The target is a PTS EIIB type-2 domain-containing protein from the Terrabacteria group.

Target sequence: MLNIVTVCGMGFGTSLMLAMQVRDIMSENGIDAKVDPVDLGSFKTMPADMVVAPRDMENQVTEGPAKVVVLIDNLVDKDEVSSKVLEAVKPLL

Starting minibinder, the first reference: SDDEAIEIIDEMIDEIVKKAEAIKNGEDSDEIIEKYLSLIKKVGFERFQQGFIVDDEKLDRKYKELSEEEREALELVMSIIFKRAN

Backbone model:
């Protein structure tokens, strides 16, 4: 089971929304994953297989403990989120 | 509108929180899910999602005030709503 986290810098609403999107994408593709929205402080101490975050968080998340980093430019664009997450998950399967 | 999406999100969270113990104990949440899927269909799923981004700081404060049981209930119901609305 993969351990995926979502992170947002300014508030929890974006992280929560992104987590719900990623959960749906994993479910649609039959990938067994635990997806949790987390704050940036908690993220820095939490090992995860993948982090999904907005582009403006790039510096904070690329130096963190996640094995794979996915950066999203348009957070409500399911095609972008799905394509990036599904491509990034391949080496973890 | 963005204002409509924000209202739907706020009402949805409040209603789920009120019933959190029942939902956590496996009681049926279909009425909440059906009601909010109908409202989301009217405003549009993309605009509904945008509401979380626009109201981000208010949602952060609201979420931090929830108990673990309330958070679990909220995430459970929202996962179903996102799956069915998408």
């Amino acid at each position: 089971m993969l351990n995926i986290v979502t992170v947002c810098g300014m508030g929890f609403g974006t992280s929560l929304m992104l987590a719900m999107q990623v959960r749906d994408i994993m479910s649609e593709n039959g990938i067994d994953a635990k997806v949790d929205p987390v704050d940036l402080g908690s993220f820095k101490t939490m090992p995860a297989d993948m982090v999904v975050a907005p582009r403006d968080m790039e510096n904070q998340v690329t130096e963190g403990p996640a094995k794979v980093v996915v950066l999203i430019d348009n957070l409500v664009d399911k095609d972008e989120v799905s394509s990036k997450v599904l491509e990034a998950v391949k080496p973890l399967l | 509108s963005d204002d409509e999406a924000i209202e739907i999100i706020d009402e949805m969270i409040d209603e789920i929180v009120k019933k959190a113990e029942a939902i956590k104990n496996g009681e049926d949440s279909d009425e909440i899910i059906e009601k909010y899927l109908s409202l989301i269909k009217k405003v549009g799923f993309e605009r509904f999602q945008q509401g979380f981004i626009v109201d981000d700081e208010k949602l952060d404060r609201k979420y931090k005030e929830l108990s673990e049981e309330e958070r679990e209930a909220l995430e459970l119901v929202m996962s179903i709503i996102f799956k069915r609305a998408n």

All structures and outcomes here are computer predictions, untested by experiment.

## Candidate 1

What happens on mutating the binder's aspartate 56 to glutamate?

The result is a predicted loss. From helix 3, Asp56 hydrogen-bonds to the target's backbone at Gly11, Phe12, Gly13 and Thr14, and to the Thr14 side chain. With glutamate, the binder cannot be placed reliably. The extra carbon probably pushes the carboxylate out of this snug site.

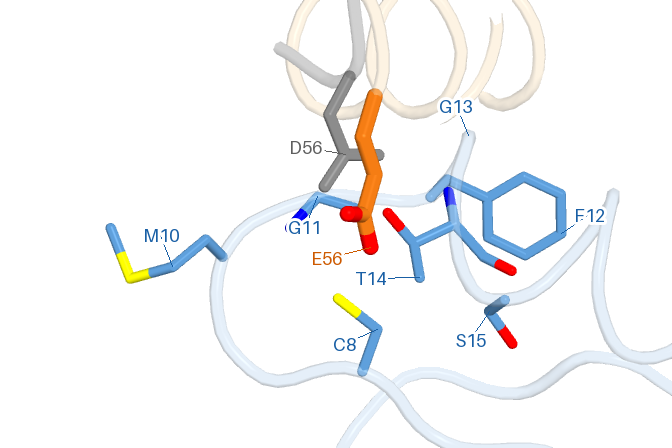
Aspartate 56 (gray) to glutamate (orange), overlaid on the reference pose, with target residues including Gly11 through Thr14 in blue. Dashes in these pictures mark polar contacts in a single prediction; the text goes by what most predictions agree on, which may be fewer bonds.

## Candidate 2

And aspartate 56 to asparagine?

This too is predicted to impair binding, leaving no dependable model of the complex. Asparagine keeps the size but loses the charge and swaps a hydrogen-bond acceptor for a donor. Together, the two mutations suggest that both length and charge matter.

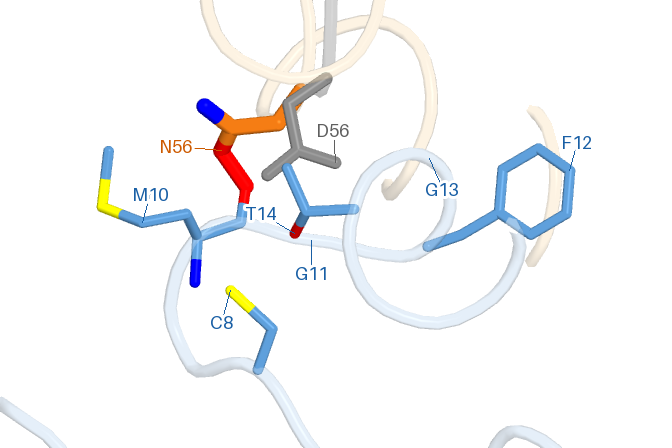
Aspartate 56 to asparagine, beside target Cys8 and Met10 through Thr14.

## Candidate 3

How does phenylalanine 82 to aspartate, in the binder's helix 4, fare?

It brings a predicted loss. The ring rests against target Met17 and Met20, and without it the binder's placement is uncertain. A short, charged side chain is probably poor cover for these greasy methionines.

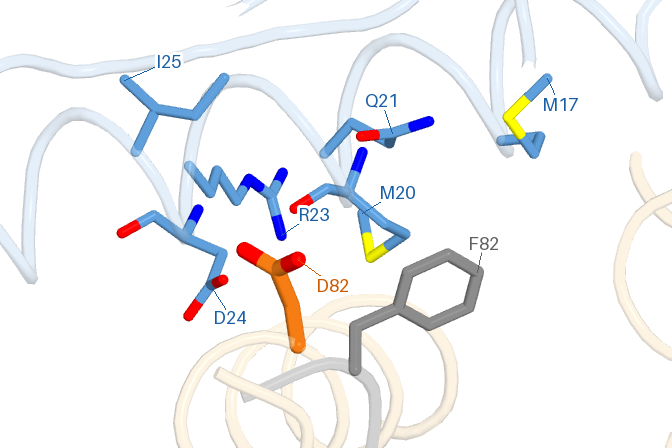
Phenylalanine 82 to aspartate, overlaid on the reference pose near target Met17, Met20 and Asp24.

## Candidate 4

What follows from changing the binder's leucine 59 to lysine?

The mutation is predicted to impair binding. Leu59, in helix 3, lies against target Gly13, while the lysine version finds no convincing fit. Glycine lets a partner approach closely, which may leave little room for a charge and its surrounding water.

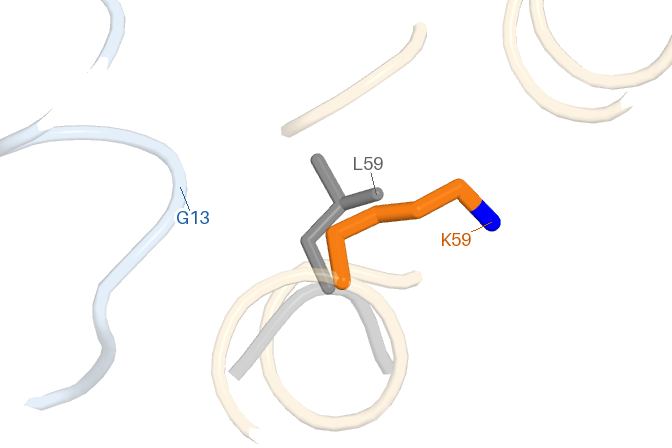
Leucine 59 to lysine, overlaid on the reference pose beside target Gly13.

## Candidate 5

What about the binder's phenylalanine 52 to arginine?

A loss is predicted. This helix 3 ring covers target Gly13 and Met17; with arginine, the arrangement of the two chains is unclear. The patch offers no opposite charge and likely prefers a nonpolar partner.

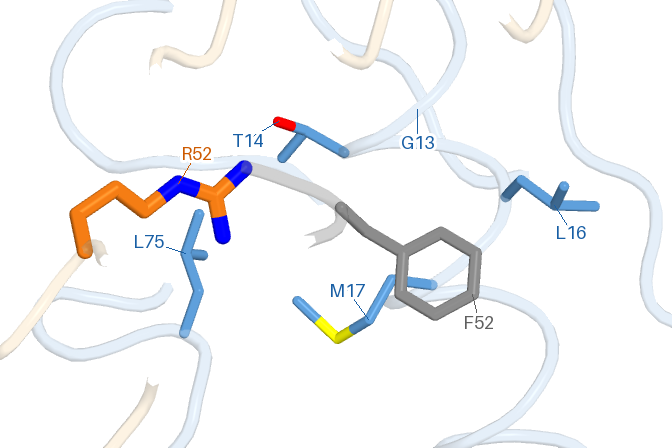
Phenylalanine 52 to arginine, overlaid on the reference pose near target Gly13, Leu16 and Met17.

## Candidate 6

How does the binder respond to mutating glutamate 75 to tryptophan?

With a predicted loss. Glu75, in helix 4, forms a salt bridge with target Arg23 but also sits near the like-charged target Asp36. Tryptophan yields no reliable complex, perhaps because its bulk is hard to fit or because nothing makes up for the bridge.

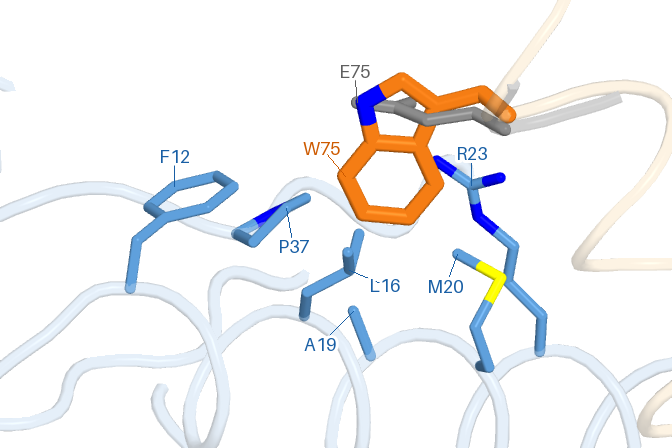
Glutamate 75 to tryptophan, overlaid on the reference pose near target Met20, Arg23 and Pro37.

## Candidate 7

What if the binder combines glutamate 46 to tryptophan with glutamate 75 to tryptophan?

The pair is predicted to impair binding. In the reference, Glu46 on helix 3 touches target Val76 and Glu75 pairs with target Arg23. The candidate has no trustworthy placement, so the added tryptophan fails to rescue the one at 75, though its own effect is unknown.

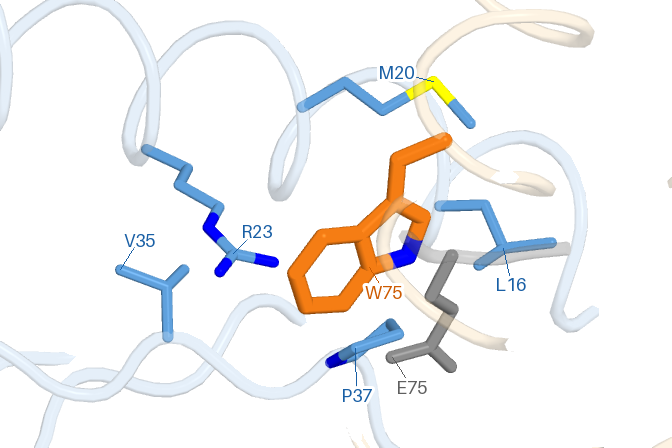
Glutamate 75 to tryptophan, with target Leu16, Met20, Arg23 and Pro37.

## Candidate 8

What comes of alanine 73 to valine plus methionine 78 to leucine, both in the binder's helix 4?

They give a predicted gain and form the new reference. Position 73 makes no lasting target contact before or after. Leu78 keeps methionine's contact with target Met20 and adds target Leu16, which binder Phe52 now reaches too. Fuller hydrophobic packing is a plausible cause, but neither mutation is tested alone.

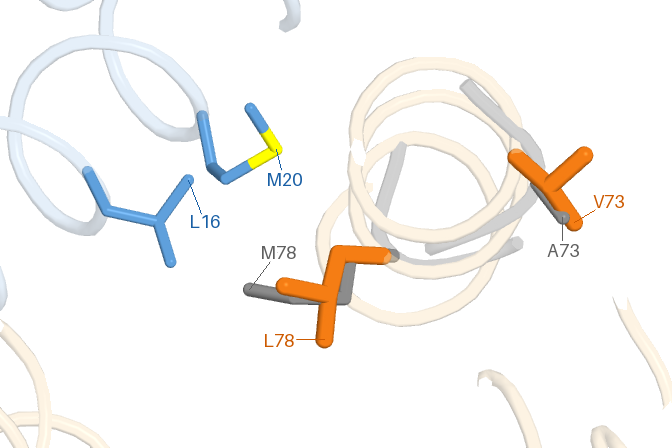
Methionine 78 to leucine and alanine 73 to valine, with target Leu16 and Met20.

## Candidate 9

Where does changing the binder's glutamate 75 to histidine lead?

It is predicted to improve binding and is kept. The salt bridge to target Arg23 gives way to a hydrogen bond involving backbone, and contact with target Pro37 remains. Histidine may help by removing the repulsion from target Asp36 while fitting more easily than tryptophan, which also removes the charge.

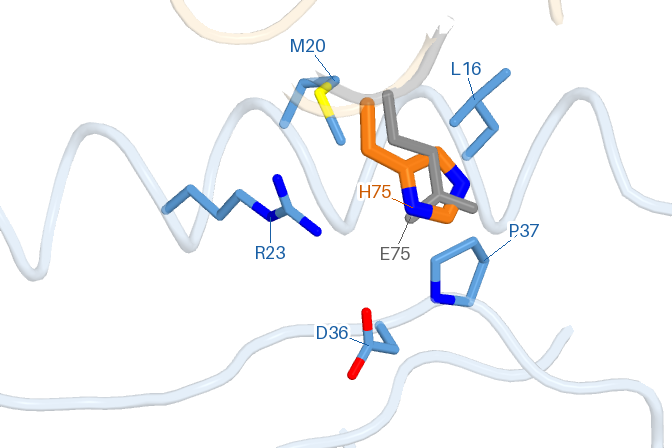
Glutamate 75 to histidine, near target Arg23, Asp36 and Pro37.

## Candidate 10

How do leucine 78 to alanine and lysine 83 to methionine act together in the binder?

They cause a large predicted loss. In the reference, Leu78 meets target Leu16 and Met20, and Lys83, further along helix 4, lies against target Asp24. The candidate cannot be positioned with confidence. Lost hydrophobic bulk, lost charge attraction or both could be responsible.

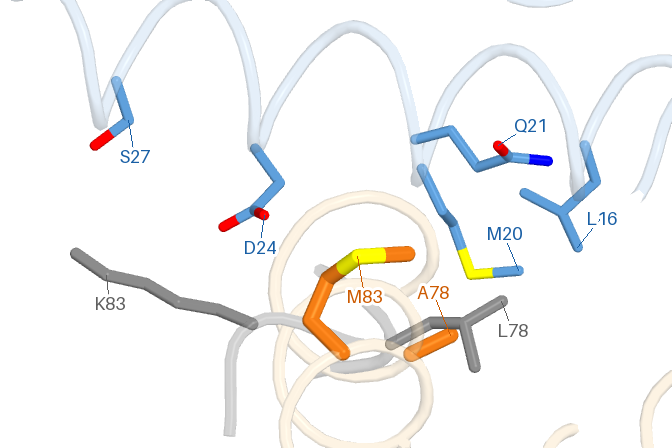
Leucine 78 to alanine and lysine 83 to methionine, near target Leu16, Met20 and Asp24.

## Candidate 11

What does leucine 76 to aspartate do in the binder's helix 4?

It is predicted to impair binding. Leu76 only grazes target Arg23, and aspartate holds no stable contact. Elsewhere, binder Phe52 gains a backbone hydrogen bond with target Thr14, and binder Asp55 engages target Met10 and Gly11. Binder Glu46, Phe52 and Asp56 lose packing against target Val76, Met17 and Gly11, respectively. The contacts do not reveal why so peripheral a mutation shifts the interface.

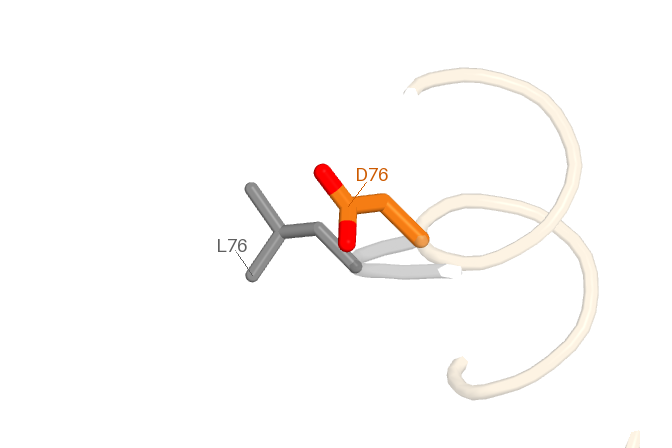
Leucine 76 to aspartate, with no target residue near enough to draw.

## Candidate 12

What is the effect of isoleucine 53 to methionine in the binder's helix 3?

The effect is a predicted loss. Methionine retains target Met17 and Leu75 and adds Val76, while target Phe12 gains contacts elsewhere. However, binder Glu46, Phe52 and Asp56 lose packing against target Val76, Leu16 and Gly11, respectively. The stiffer, branched isoleucine may seat the helix better.

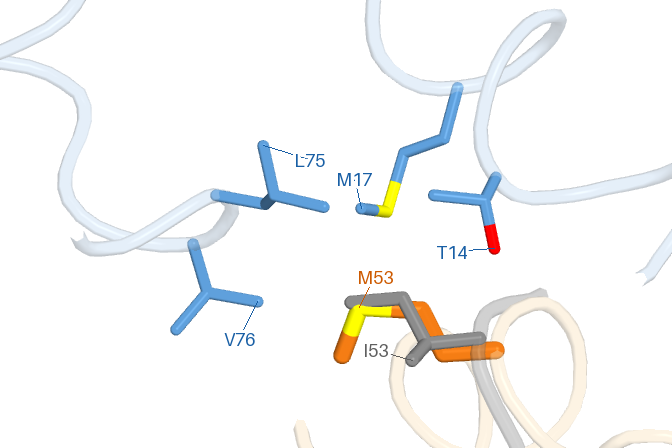
Isoleucine 53 to methionine, near target Met17, Leu75 and Val76.

## Candidate 13

How does the binder fare with glutamine 49 to glycine and lysine 83 to tyrosine?

These are predicted to impair binding severely. Gln49, in helix 3, contacts target Met17 and Val76, and Lys83 contacts target Asp24; no credible complex emerges without them. Glycine may loosen the helix and tyrosine forfeits a positive charge, but their effects cannot be separated.

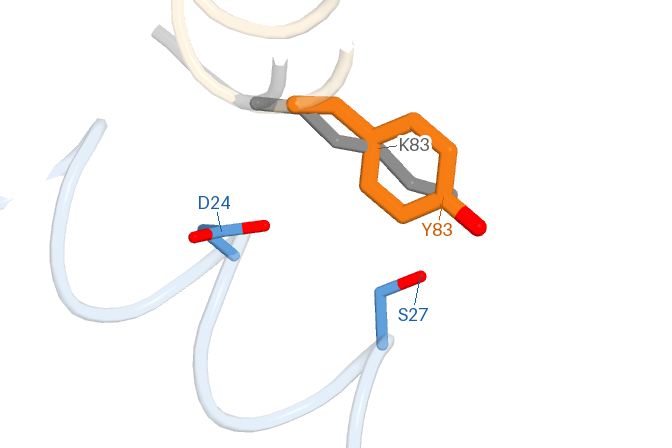
Lysine 83 to tyrosine, overlaid on the reference pose near target Asp24 and Ser27.

## Candidate 14

What about the binder's glutamine 49 to leucine?

A predicted gain makes this the reference. Leucine touches the same target residues, Met17 and Val76, and probably suits their nonpolar surfaces better than an amide does. Binder Asp56 and Asp60 gain hydrogen bonds to the target backbone at Gly11 and Phe12, respectively. Binder Phe45 reaches target Lys78, while binder Phe52 leaves target Leu16.

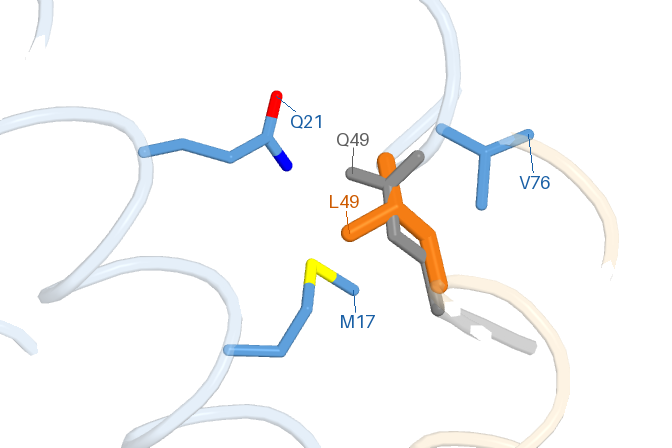
Glutamine 49 to leucine, with target Met17, Gln21 and Val76.

## Candidate 15

What results from mutating the binder's lysine 64 to proline?

The predicted loss is large. Lys64 leans on target Phe12, whereas the proline version has no well-defined place on the target. Proline lacks the backbone hydrogen used in helical bonding and likely distorts helix 3, which carries much of the interface.

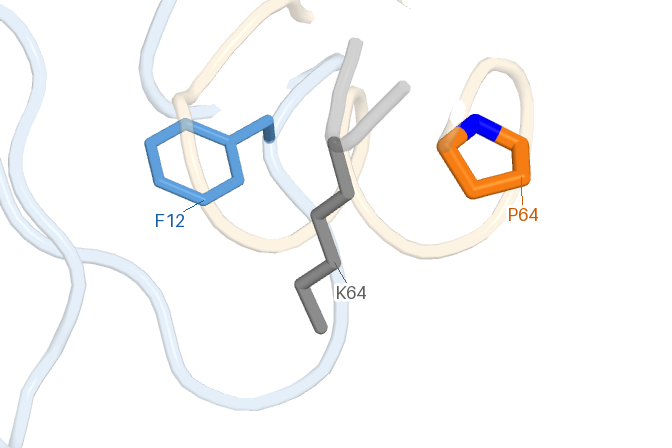
Lysine 64 to proline, overlaid on the reference pose beside target Phe12.

## Candidate 16

How does glutamine 50 to methionine, in the binder's helix 3, turn out?

It is predicted to improve binding and joins the reference. Both side chains touch target Val76, but methionine is presumably the better hydrophobic match. Binder Asp56 also picks up target Met10, while binder Phase45 parts from target Lys78.

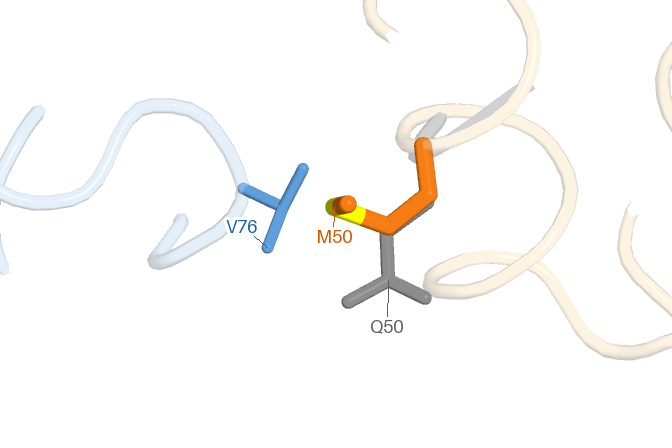
Glutamine 50 to methionine, beside target Val76.

## What this target wants

Candidate 16 is the best design, with a large predicted gain over the start. It carries glutamine 49 to leucine, glutamine 50 to methionine, alanine 73 to valine, glutamate 75 to histidine and methionine 78 to leucine.

Final sequence: SDDEAIEIIDEMIDEIVKKAEAIKNGEDSDEIIEKYLSLIKKVGFERFLMGFIVDDEKLDRKYKELSEEEREVLHLVLSIIFKRAN

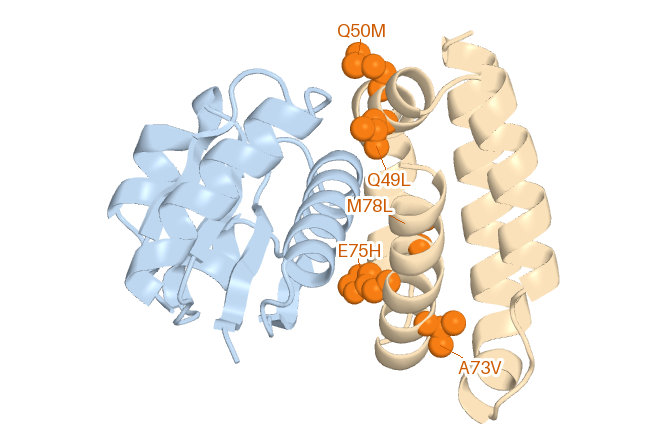
The final complex, with the target pale blue, the binder pale orange and the mutated side chains as orange spheres.

The predictions favor aspartate at binder position 56, hydrogen-bonded to the target backbone around Gly11 to Thr14; even its closest relatives fall short. They also favor nonpolar binder residues around it: Phe52 and Leu59 over target Gly13; Leu49, Met50 and Ile53 across target Met17, Leu75 and Val76; and Leu78 and Phe82 across target Leu16, Met17 and Met20.

At the polar edge, they prefer binder His75 beside target Arg23. Binder Lys83 beside target Asp24 seems worth keeping, though it, like position 78, is only changed in pairs. They disfavor charges at binder positions 52, 59 and 82, aspartate at 76, tryptophan at 75, methionine at 53 and proline at 64.